User: The target is an AsnC family transcriptional regulator from Pseudomonadota: MIERTVALLSTQKLGLSMTVFVEVKLSGHGRRYLAEFEEAIIGHPEVLECYTMAGGMDFMLKVVAQDIASYERFLRDHLLQLPHVHEAHSNIAMSTVKRTTELPLD

The starting antibody Fv, with its heavy (HC) and light (LC) chains each numbered sequentially, is: VH: EVQLVQSGAEVKKPGSSVKVSCKASGYTYPLEFDHWVRQAPGQGLEWIGEINADFDYTKYNQKFKDRATLTVDKSTSTAYMELSSLRSEDTAVYYCARSDLQLLILDFDVWGQGTLVTVSS VL: DIQMTQSPSSVSASVGDRVTITCKASQSVRTLLAWYQQKPGKSPKLLIYKAGILMSGVPSRFSDSGSGTDFTLTISSLQPEDFATYFCQQSRSSPYTFGGGTKVEIK

This is the structural model for those sequences.
């Protein structure tokens, strides 16, 4: 069963040479806090993936950017303006060792 | 913990240049930025520019773009700010400072002790 | 450039007083406003960033409020070590600009 078909594009050829994994902690854990953050994050095309996390941090984001300057602007203009953000940690991806959408089928 | 230690005070004549150094001790990350800020006597603070050597990135306050040059010597963990065509109004204490995008502290949480530059004939 | 207008330029106060300092931005800086303390002959010290987050080791008597263009730093009960000059700074867009400062003096 196929849910959809998409093209896998080169981030390098699109000038999106920087990938950053961002851990986010909100100032509260009520359903309202989570829902407001989730609703706001949908509208940011720089954020390719957003997951709710078990453990100490609330969300994990995959963010793409052209360069360090554009990532800095994303932080200032977008991430820090999202509702209820208390703490965030940026983890820059230095290289891609493996990335695939191919499922292990038997 | 990072500490920033700056070079000593300087007395310069109008039209000359000054180069202030800022040596970092302690751990550094690729997402750390070196900033330069000045404070004229009895005045407020003025941002000159920022540099990140790991990403070969520099940005200047447009007011200083034609006269200021920011560099970093990674082998000695030392940042430099050079200001040319000095005038008497450039008399100020010059500070280096750091911000850390990894921790989302975009403001200056570590400062050097300052370097007094006096421009007089 | 975003202009930061800080008031008052100075205030005379006694130990135990509540001191309020205001900062206005010429355009919205959203929540990207910081407060610094500077004592004579010393470099500035970051007290508060992202409009309301205290740096580690900063006493709880320091607080701020506001968003957009209007911000306030409050010292709820002034202590002898709090006599200093205070600056606001916007960090939304370069050049990152500072207010003109407020000197808090012994009355």
């Amino acid at each position: 069963m196929i849910e959809r078909t998409v093209a896998l594009l080169s981030t390098q050829k699109l000038g999106l040479s920087m990938t950053v994994f961002v851990e986010v902690k909100l100032s509260g854990h009520g359903r309202r806090y989570l829902a407001e953050f989730e609703e706001a994050i949908i509208g940011h095309p720089e954020v390719l993936e957003c997951y709710t996390m078990a453990g100490g941090m609330d969300f994990m984001l995959k963010v793409v950017a052209q360069d360090i300057a554009s990532y800095e602007r994303f932080l200032r203009d977008h991430l820090l303006q999202l509702p209820h953000v208390h703490e965030a940690h940026s983890n820059i991806a230095m290289s891609t060792v493996k990335r695939t959408t191919e499922l292990p089928l038997d | 913990e990072v500490q920033l230690v700056q070079s000593g005070a300087e007395v310069k004549k109008p039209g000359s240049s000054v180069k202030v150094s800022c040596k970092a001790s302690g751990y550094t990350y690729p997402l750390e930025f070196d900033h330069w800020v000045r404070q004229a006597p009895g005045q407020g603070l003025e941002w000159i520019g920022e540099i990140n050597a790991d990403f070969d990135y520099t940005k200047y306050n447009q007011k200083f773009k034609d006269r200021a040059t920011l560099t970093v010597d990674k082998s000695t963990s030392t940042a430099y700010m050079e200001l040319s065509s000095l005038r008497s109004e450039d008399t100020a204490v010059y500070y280096c400072a750091r911000s850390d995008l990894q921790l989302l502290i975009l403001d200056f949480d570590v400062w050097g002790q300052g370097t007094l530059v006096t421009v007089s004939s | 450039d975003i202009q930061m207008t800080q008031s008052p330029s100075s205030v005379s106060a006694s130990v135990g007083d509540r001191v309020t300092i205001t900062c206005k931005a010429s355009q919205s800086v959203r929540t990207l406003l910081a407060w610094y303390q500077q004592k004579p002959g010393k470099s500035p010290k970051l007290l508060i960033y992202k409009a309301g987050i205290l740096m580690s080791g900063v006493p709880s008597r320091f607080s701020d409020s506001g968003s957009g263009t209007d911000f306030t730093l409050t010292i709820s009960s002034l202590q002898p070590e709090d006599f200093a000059t205070y600056f606001c700074q916007q960090s939304r867009s370069s050049p990152y600009t500072f207010g003109g400062g407020t000197k808090v003096e012994i009355k």

Advisor: All structures and outcomes here are computed predictions, not laboratory measurements.

User: The first candidate changes HC tyrosine 57 to tryptophan and LC leucine 32 to tyrosine. Tyr57 rests against target Ile68 and Ala69, and Leu32 against target Arg76 and Leu80. Does the pair reduce affinity?

Advisor: Yes, predicted affinity falls sharply, and the binder cannot be placed reliably. Both side chains grow and may crowd the target's helices, though either replacement could be responsible.

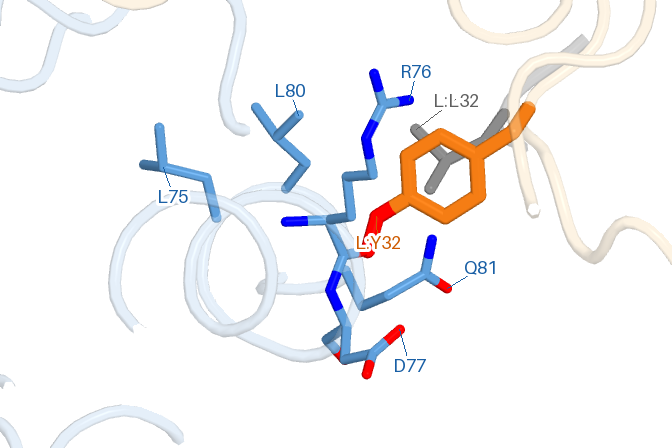
LC leucine 32 to tyrosine near target Arg76 and Leu80, with the old side chain gray, the new one orange and target residues blue. Throughout, dashed lines are the polar contacts of just the one model drawn; the discussion ignores those that don't recur across predictions.

User: HC Phe55, in CDR-H2, nestles against target Met18, Ile68 and Ile92. Tell me whether phenylalanine 55 to leucine leaves binding better or worse than the running best.

Advisor: Worse, in the prediction. No dependable pose emerges, so contacts cannot explain the loss, but staying hydrophobic is apparently not enough here.

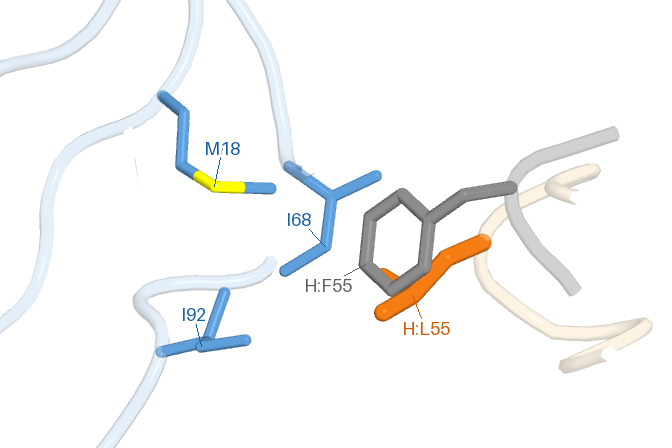
HC phenylalanine 55 to leucine, with target Met18, Ile68 and Ile92.

User: At that same hydrophobic patch, does HC phenylalanine 55 to proline improve on the running best?

Advisor: No, modelled binding is on a par. Proline makes no lasting contact, while HC Leu31 gains one with target Ser90. Neighboring residues may compensate for the missing aromatic ring, though why proline fares better than leucine is unclear.

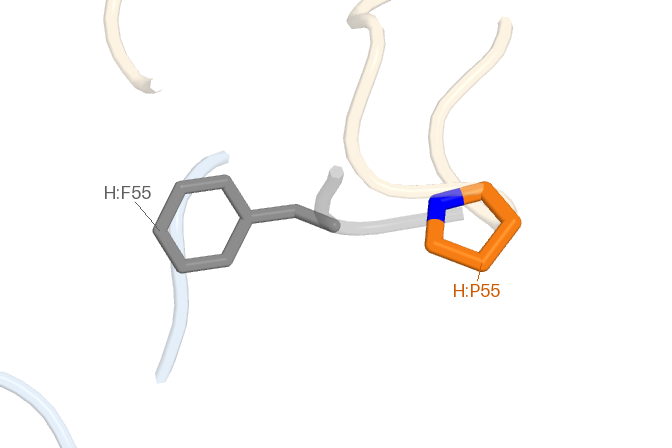
HC phenylalanine 55 to proline, with the old binder laid onto the new pose.

User: LC Leu32, in CDR-L1, lies against target Arg76 and Leu80. Verdict on leucine 32 to isoleucine?

Advisor: Neutral, as computed. Isoleucine keeps only the Arg76 contact. That target arginine gains hydrogen bonds with the HC Leu106 backbone and LC Ser91 and loses one with LC Tyr96, so the changes may cancel out.

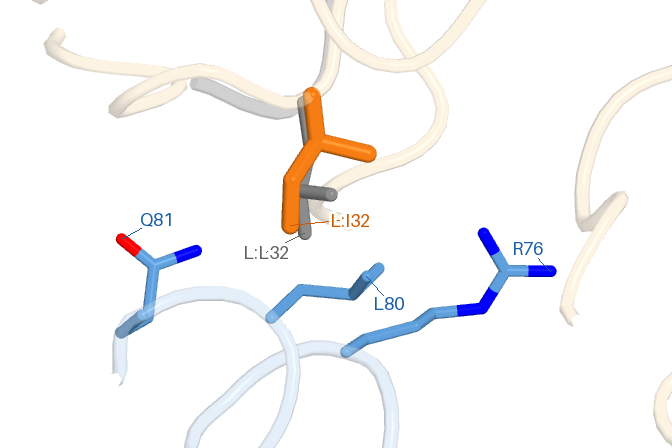
LC leucine 32 to isoleucine, with target Arg76, Leu80 and Gln81.

User: HC Leu31, in CDR-H1, grazes target Ile68 and Ser90, and LC Thr31, in CDR-L1, grazes target Leu80 and Gln81. Does combining HC leucine 31 to isoleucine with LC threonine 31 to valine reduce affinity?

Advisor: No, predicted affinity seems steady. Isoleucine has no consistent partner, valine skims the same residues as threonine, and HC Leu101 picks up target Ile68 and Tyr71. Both replacements are probably too mild and peripheral to matter here.

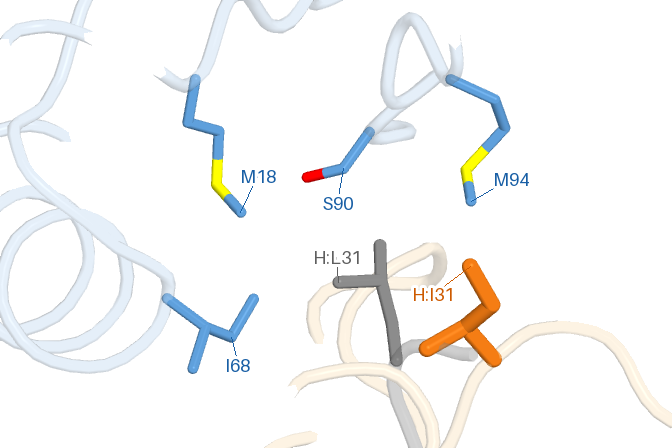
HC leucine 31 to isoleucine, with target Met18, Ile68, Ser90 and Met94.

User: HC Leu104, in CDR-H3, contacts target Leu75 and Ala88, while LC Leu32 contacts target Arg76 and Leu80. Tell me whether HC leucine 104 to arginine plus LC leucine 32 to lysine binds better or worse.

Advisor: Far worse, by prediction, with no trustworthy pose. Placing positive charges beside the target's leucines and Arg76 is plausibly costly, but the two effects cannot be separated.

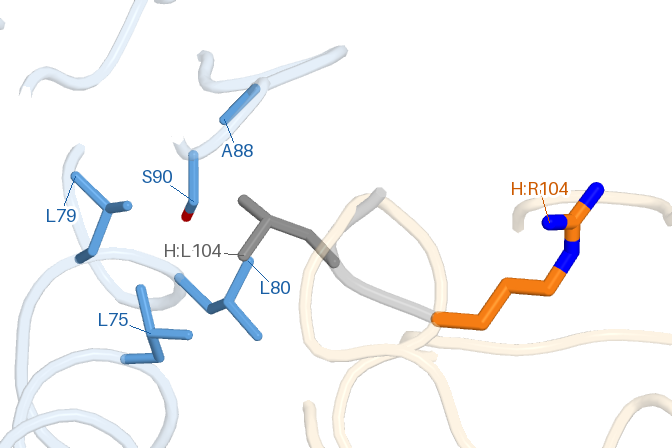
HC leucine 104 to arginine, laid onto the earlier design's pose, with target Leu75, Leu79, Leu80 and Ala88.

User: LC Thr31 only just reaches target Leu80 and Gln81. Compared with the running best, does threonine 31 to tyrosine improve binding?

Advisor: No, expected binding is level. Tyrosine merely brushes target Gln81, and HC Leu31 settles against target Ser90. The larger ring seems to find little to hold at this edge.

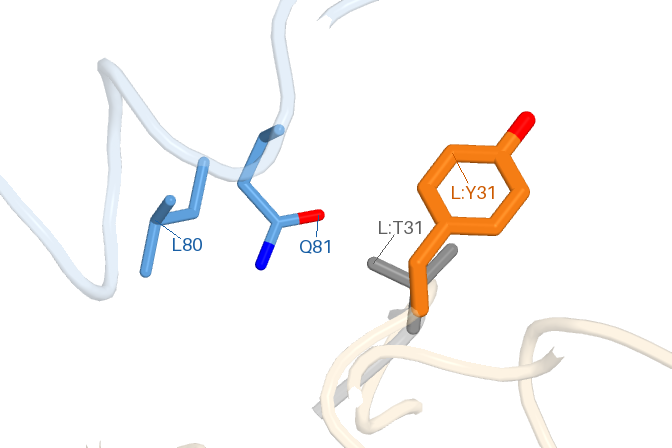
LC threonine 31 to tyrosine, with target Leu80 and Gln81.

User: HC Phe33, in CDR-H1, leans on target Ile68. Verdict on phenylalanine 33 to threonine?

Advisor: Neutral, in the model. Threonine gives up that contact, but HC Leu101 now meets target Ile68 and HC Leu31 meets target Ser90, which may make up the difference.

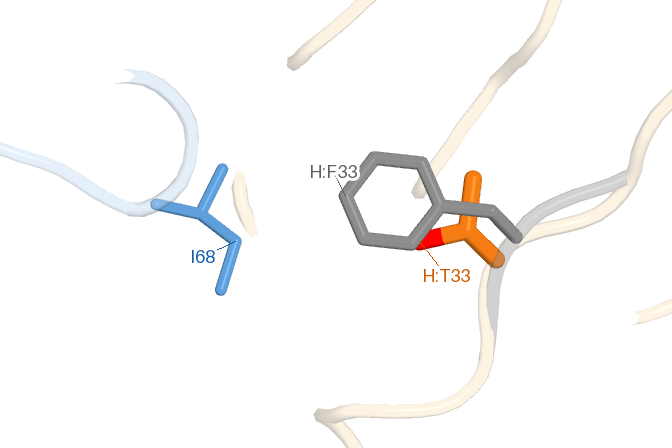
HC phenylalanine 33 to threonine, with target Ile68.

User: The running best is still the starting design, where LC Pro95, in CDR-L3, has no stable contact with the target. Does proline 95 to glutamate reduce affinity?

Advisor: No, predicted affinity increases, and this becomes the running best. Glutamate has no stable contact either. HC Leu31 gains packing against target Ser90, but that also appears in neutral candidates, so the contacts leave the gain unexplained. Removing proline's backbone restraint might let the loop settle differently.

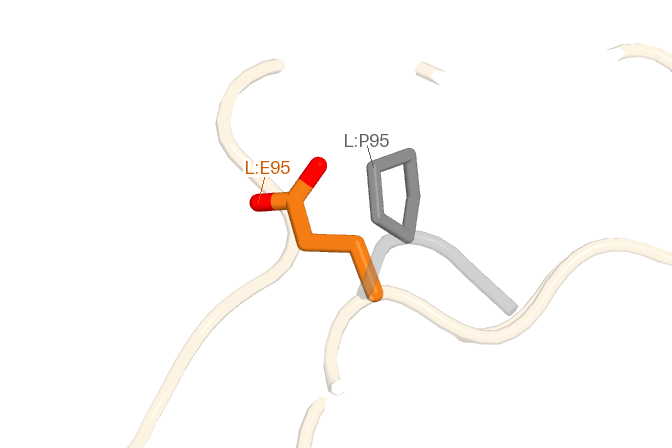
LC proline 95 to glutamate, with no target residue close enough to draw.

User: HC Leu31 now sits against target Ser90 and Ile92, and LC Arg92, in CDR-L3, forms a salt bridge with target Asp77. Tell me whether HC leucine 31 to isoleucine with LC arginine 92 to lysine leaves binding better or worse.

Advisor: Worse, as modelled, so neither is kept. Isoleucine touches the same residues and lysine retains the salt bridge, so the contacts show no cause. Isoleucine's branching or lysine's more limited hydrogen bonding might fit less well.

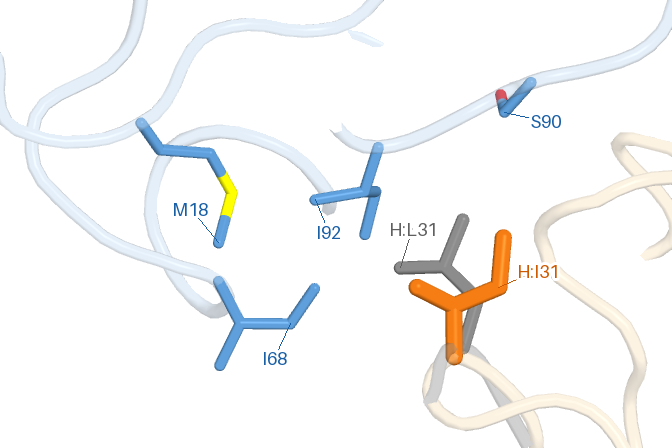
HC leucine 31 to isoleucine, with target Met18, Ile68, Ser90 and Ile92.

User: In the running best, HC Leu104 is surrounded by target Leu75, Leu79, Leu80, Ala88 and His89. Does the leucine 104 to glycine version have improved binding?

Advisor: Yes, computed binding improves, and the replacement is carried forward. Gly104 forms a backbone-to-backbone hydrogen bond with target Ala88. In CDR-L2, LC Lys50 gains a hydrogen bond to the backbone of target Val85, and LC Ile53 meets target His86. Small, flexible glycine probably lets CDR-H3 lie closer along the target's strand, outweighing the lost hydrophobic packing.

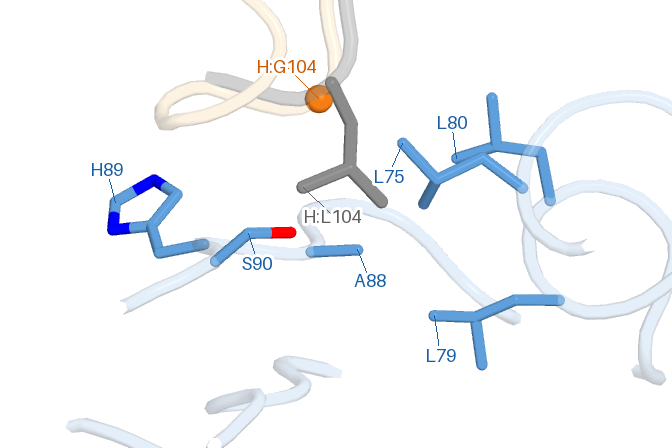
HC leucine 104 to glycine, with target Leu75, Leu79, Leu80, Ala88 and His89.

User: HC Leu31 still contacts target Ser90 and Ile92, and LC Arg30, in CDR-L1, rests on target Gln81. Verdict on HC leucine 31 to histidine together with LC arginine 30 to glycine?

Advisor: Beneficial, by prediction, and both join the running best. Histidine only brushes target Ile92, and glycine has no regular partner. Elsewhere, HC Phe33 reaches target Glu72 and HC Phe55 reaches target Met94. HC Leu101 leaves target Glu72 and Leu75, and its hydrogen bond with target Ser90 becomes backbone-to-backbone. The gain may come from this reseating, and neither replacement can be credited alone.

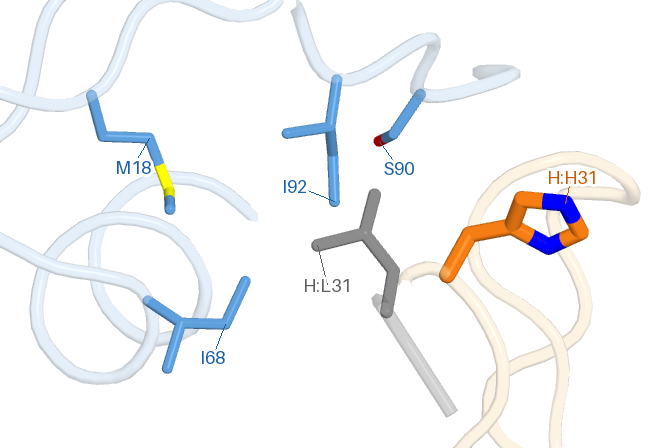
HC leucine 31 to histidine, with target Met18, Ile68, Ser90 and Ile92.

User: HC Leu103, in CDR-H3, hydrogen-bonds through its backbone to target His89. Does leucine 103 to arginine reduce affinity?

Advisor: No, expected affinity holds steady, and the running best keeps leucine. Arginine touches target His89 only lightly. Since leucine contributes through its backbone, there is probably little side-chain packing to lose.

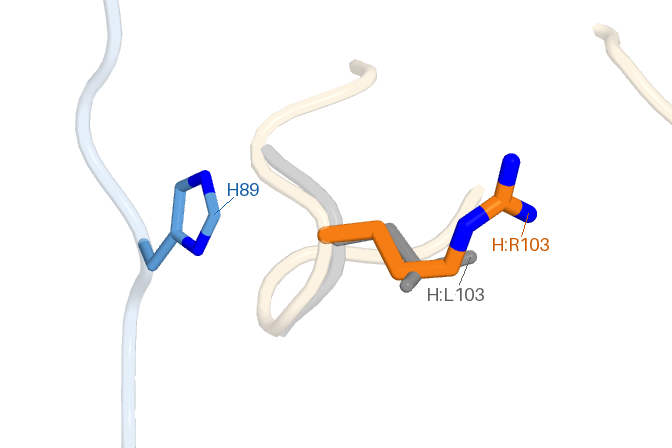
HC leucine 103 to arginine, with target His89.

User: HC Phe55 now lies against target Met18, Ile68, Ile92 and Met94. Tell me whether phenylalanine 55 to tyrosine leaves binding better or worse.

Advisor: Worse, as computed. Tyrosine keeps target Met18 and Ile68 but cedes Ile92 and Met94 to HC His31. HC Leu101 gains contact with target Ile68, yet HC Leu101, Gln102 and Leu103 lose backbone hydrogen bonds to the target's His89 and Ser90 stretch. The added hydroxyl may suit the nonpolar patch poorly and shift CDR-H3 away from the strand.

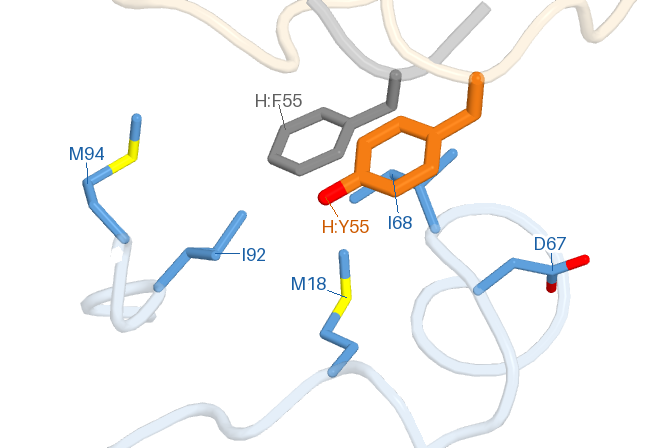
HC phenylalanine 55 to tyrosine, with target Met18, Ile68, Ile92 and Met94.

User: LC Tyr96, in CDR-L3, presses against target Arg76 and hydrogen-bonds to it. Compared with the running best, does tyrosine 96 to threonine improve binding?

Advisor: No, predicted binding is about equal, so tyrosine stays. Threonine makes no persistent contact. Target Arg76 has other partners in HC Leu106 and LC Ser91, which may be sufficient.

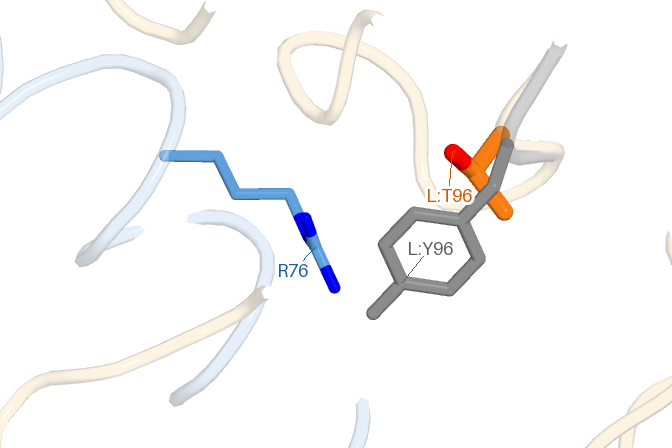
LC tyrosine 96 to threonine, with target Arg76.

User: Which candidate is best overall?

Advisor: The one combining LC proline 95 to glutamate, HC leucine 104 to glycine, HC leucine 31 to histidine and LC arginine 30 to glycine. It is predicted to bind far better than the start, with a confidently modelled interface.

Its sequence is: VH: EVQLVQSGAEVKKPGSSVKVSCKASGYTYPHEFDHWVRQAPGQGLEWIGEINADFDYTKYNQKFKDRATLTVDKSTSTAYMELSSLRSEDTAVYYCARSDLQLGILDFDVWGQGTLVTVSS VL: DIQMTQSPSSVSASVGDRVTITCKASQSVGTLLAWYQQKPGKSPKLLIYKAGILMSGVPSRFSDSGSGTDFTLTISSLQPEDFATYFCQQSRSSEYTFGGGTKVEIK

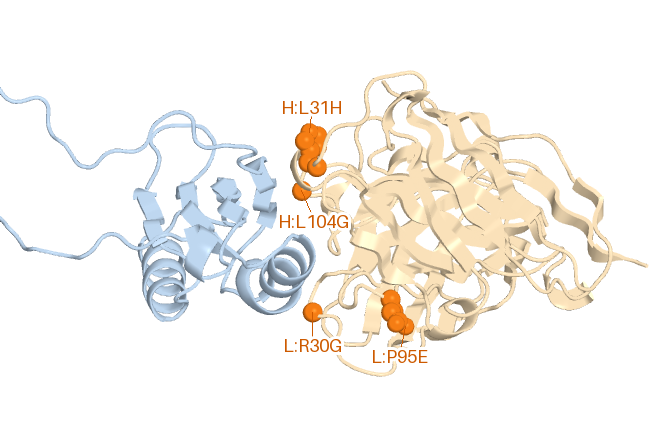
The whole final complex, with the target pale blue, the binder pale orange and side chains that differ from the start as orange spheres.

User: What does this target want from a binder?

Advisor: The predictions favor a CDR-H3 that follows the target's strand, with the backbone of HC Leu101 through Leu103 hydrogen-bonding to target His89 and Ser90, and glycine in preference to leucine at HC 104.

HC Phe33, Phe55 and Tyr57 cover the hydrophobic surface around target Ile68. At HC 55, phenylalanine is favored over leucine and tyrosine, although proline is tolerated in the starting design. On the target's helical face, HC Leu106 and LC Ser91 and Tyr96 hold Arg76, positively charged LC Arg92 pairs with Asp77, and aliphatic LC Leu32 covers Leu80. LC Lys50 and Ile53 extend the interface to target Val85 and His86. Not every contact is needed, since HC Phe33 and LC Tyr96 can each become threonine at little predicted cost.

The predictions most strongly disfavor larger aromatics together at HC 57 and LC 32, and positive charges together at HC 104 and LC 32. Even the conservative pairing of isoleucine at HC 31 with lysine at LC 92 lowers expected binding.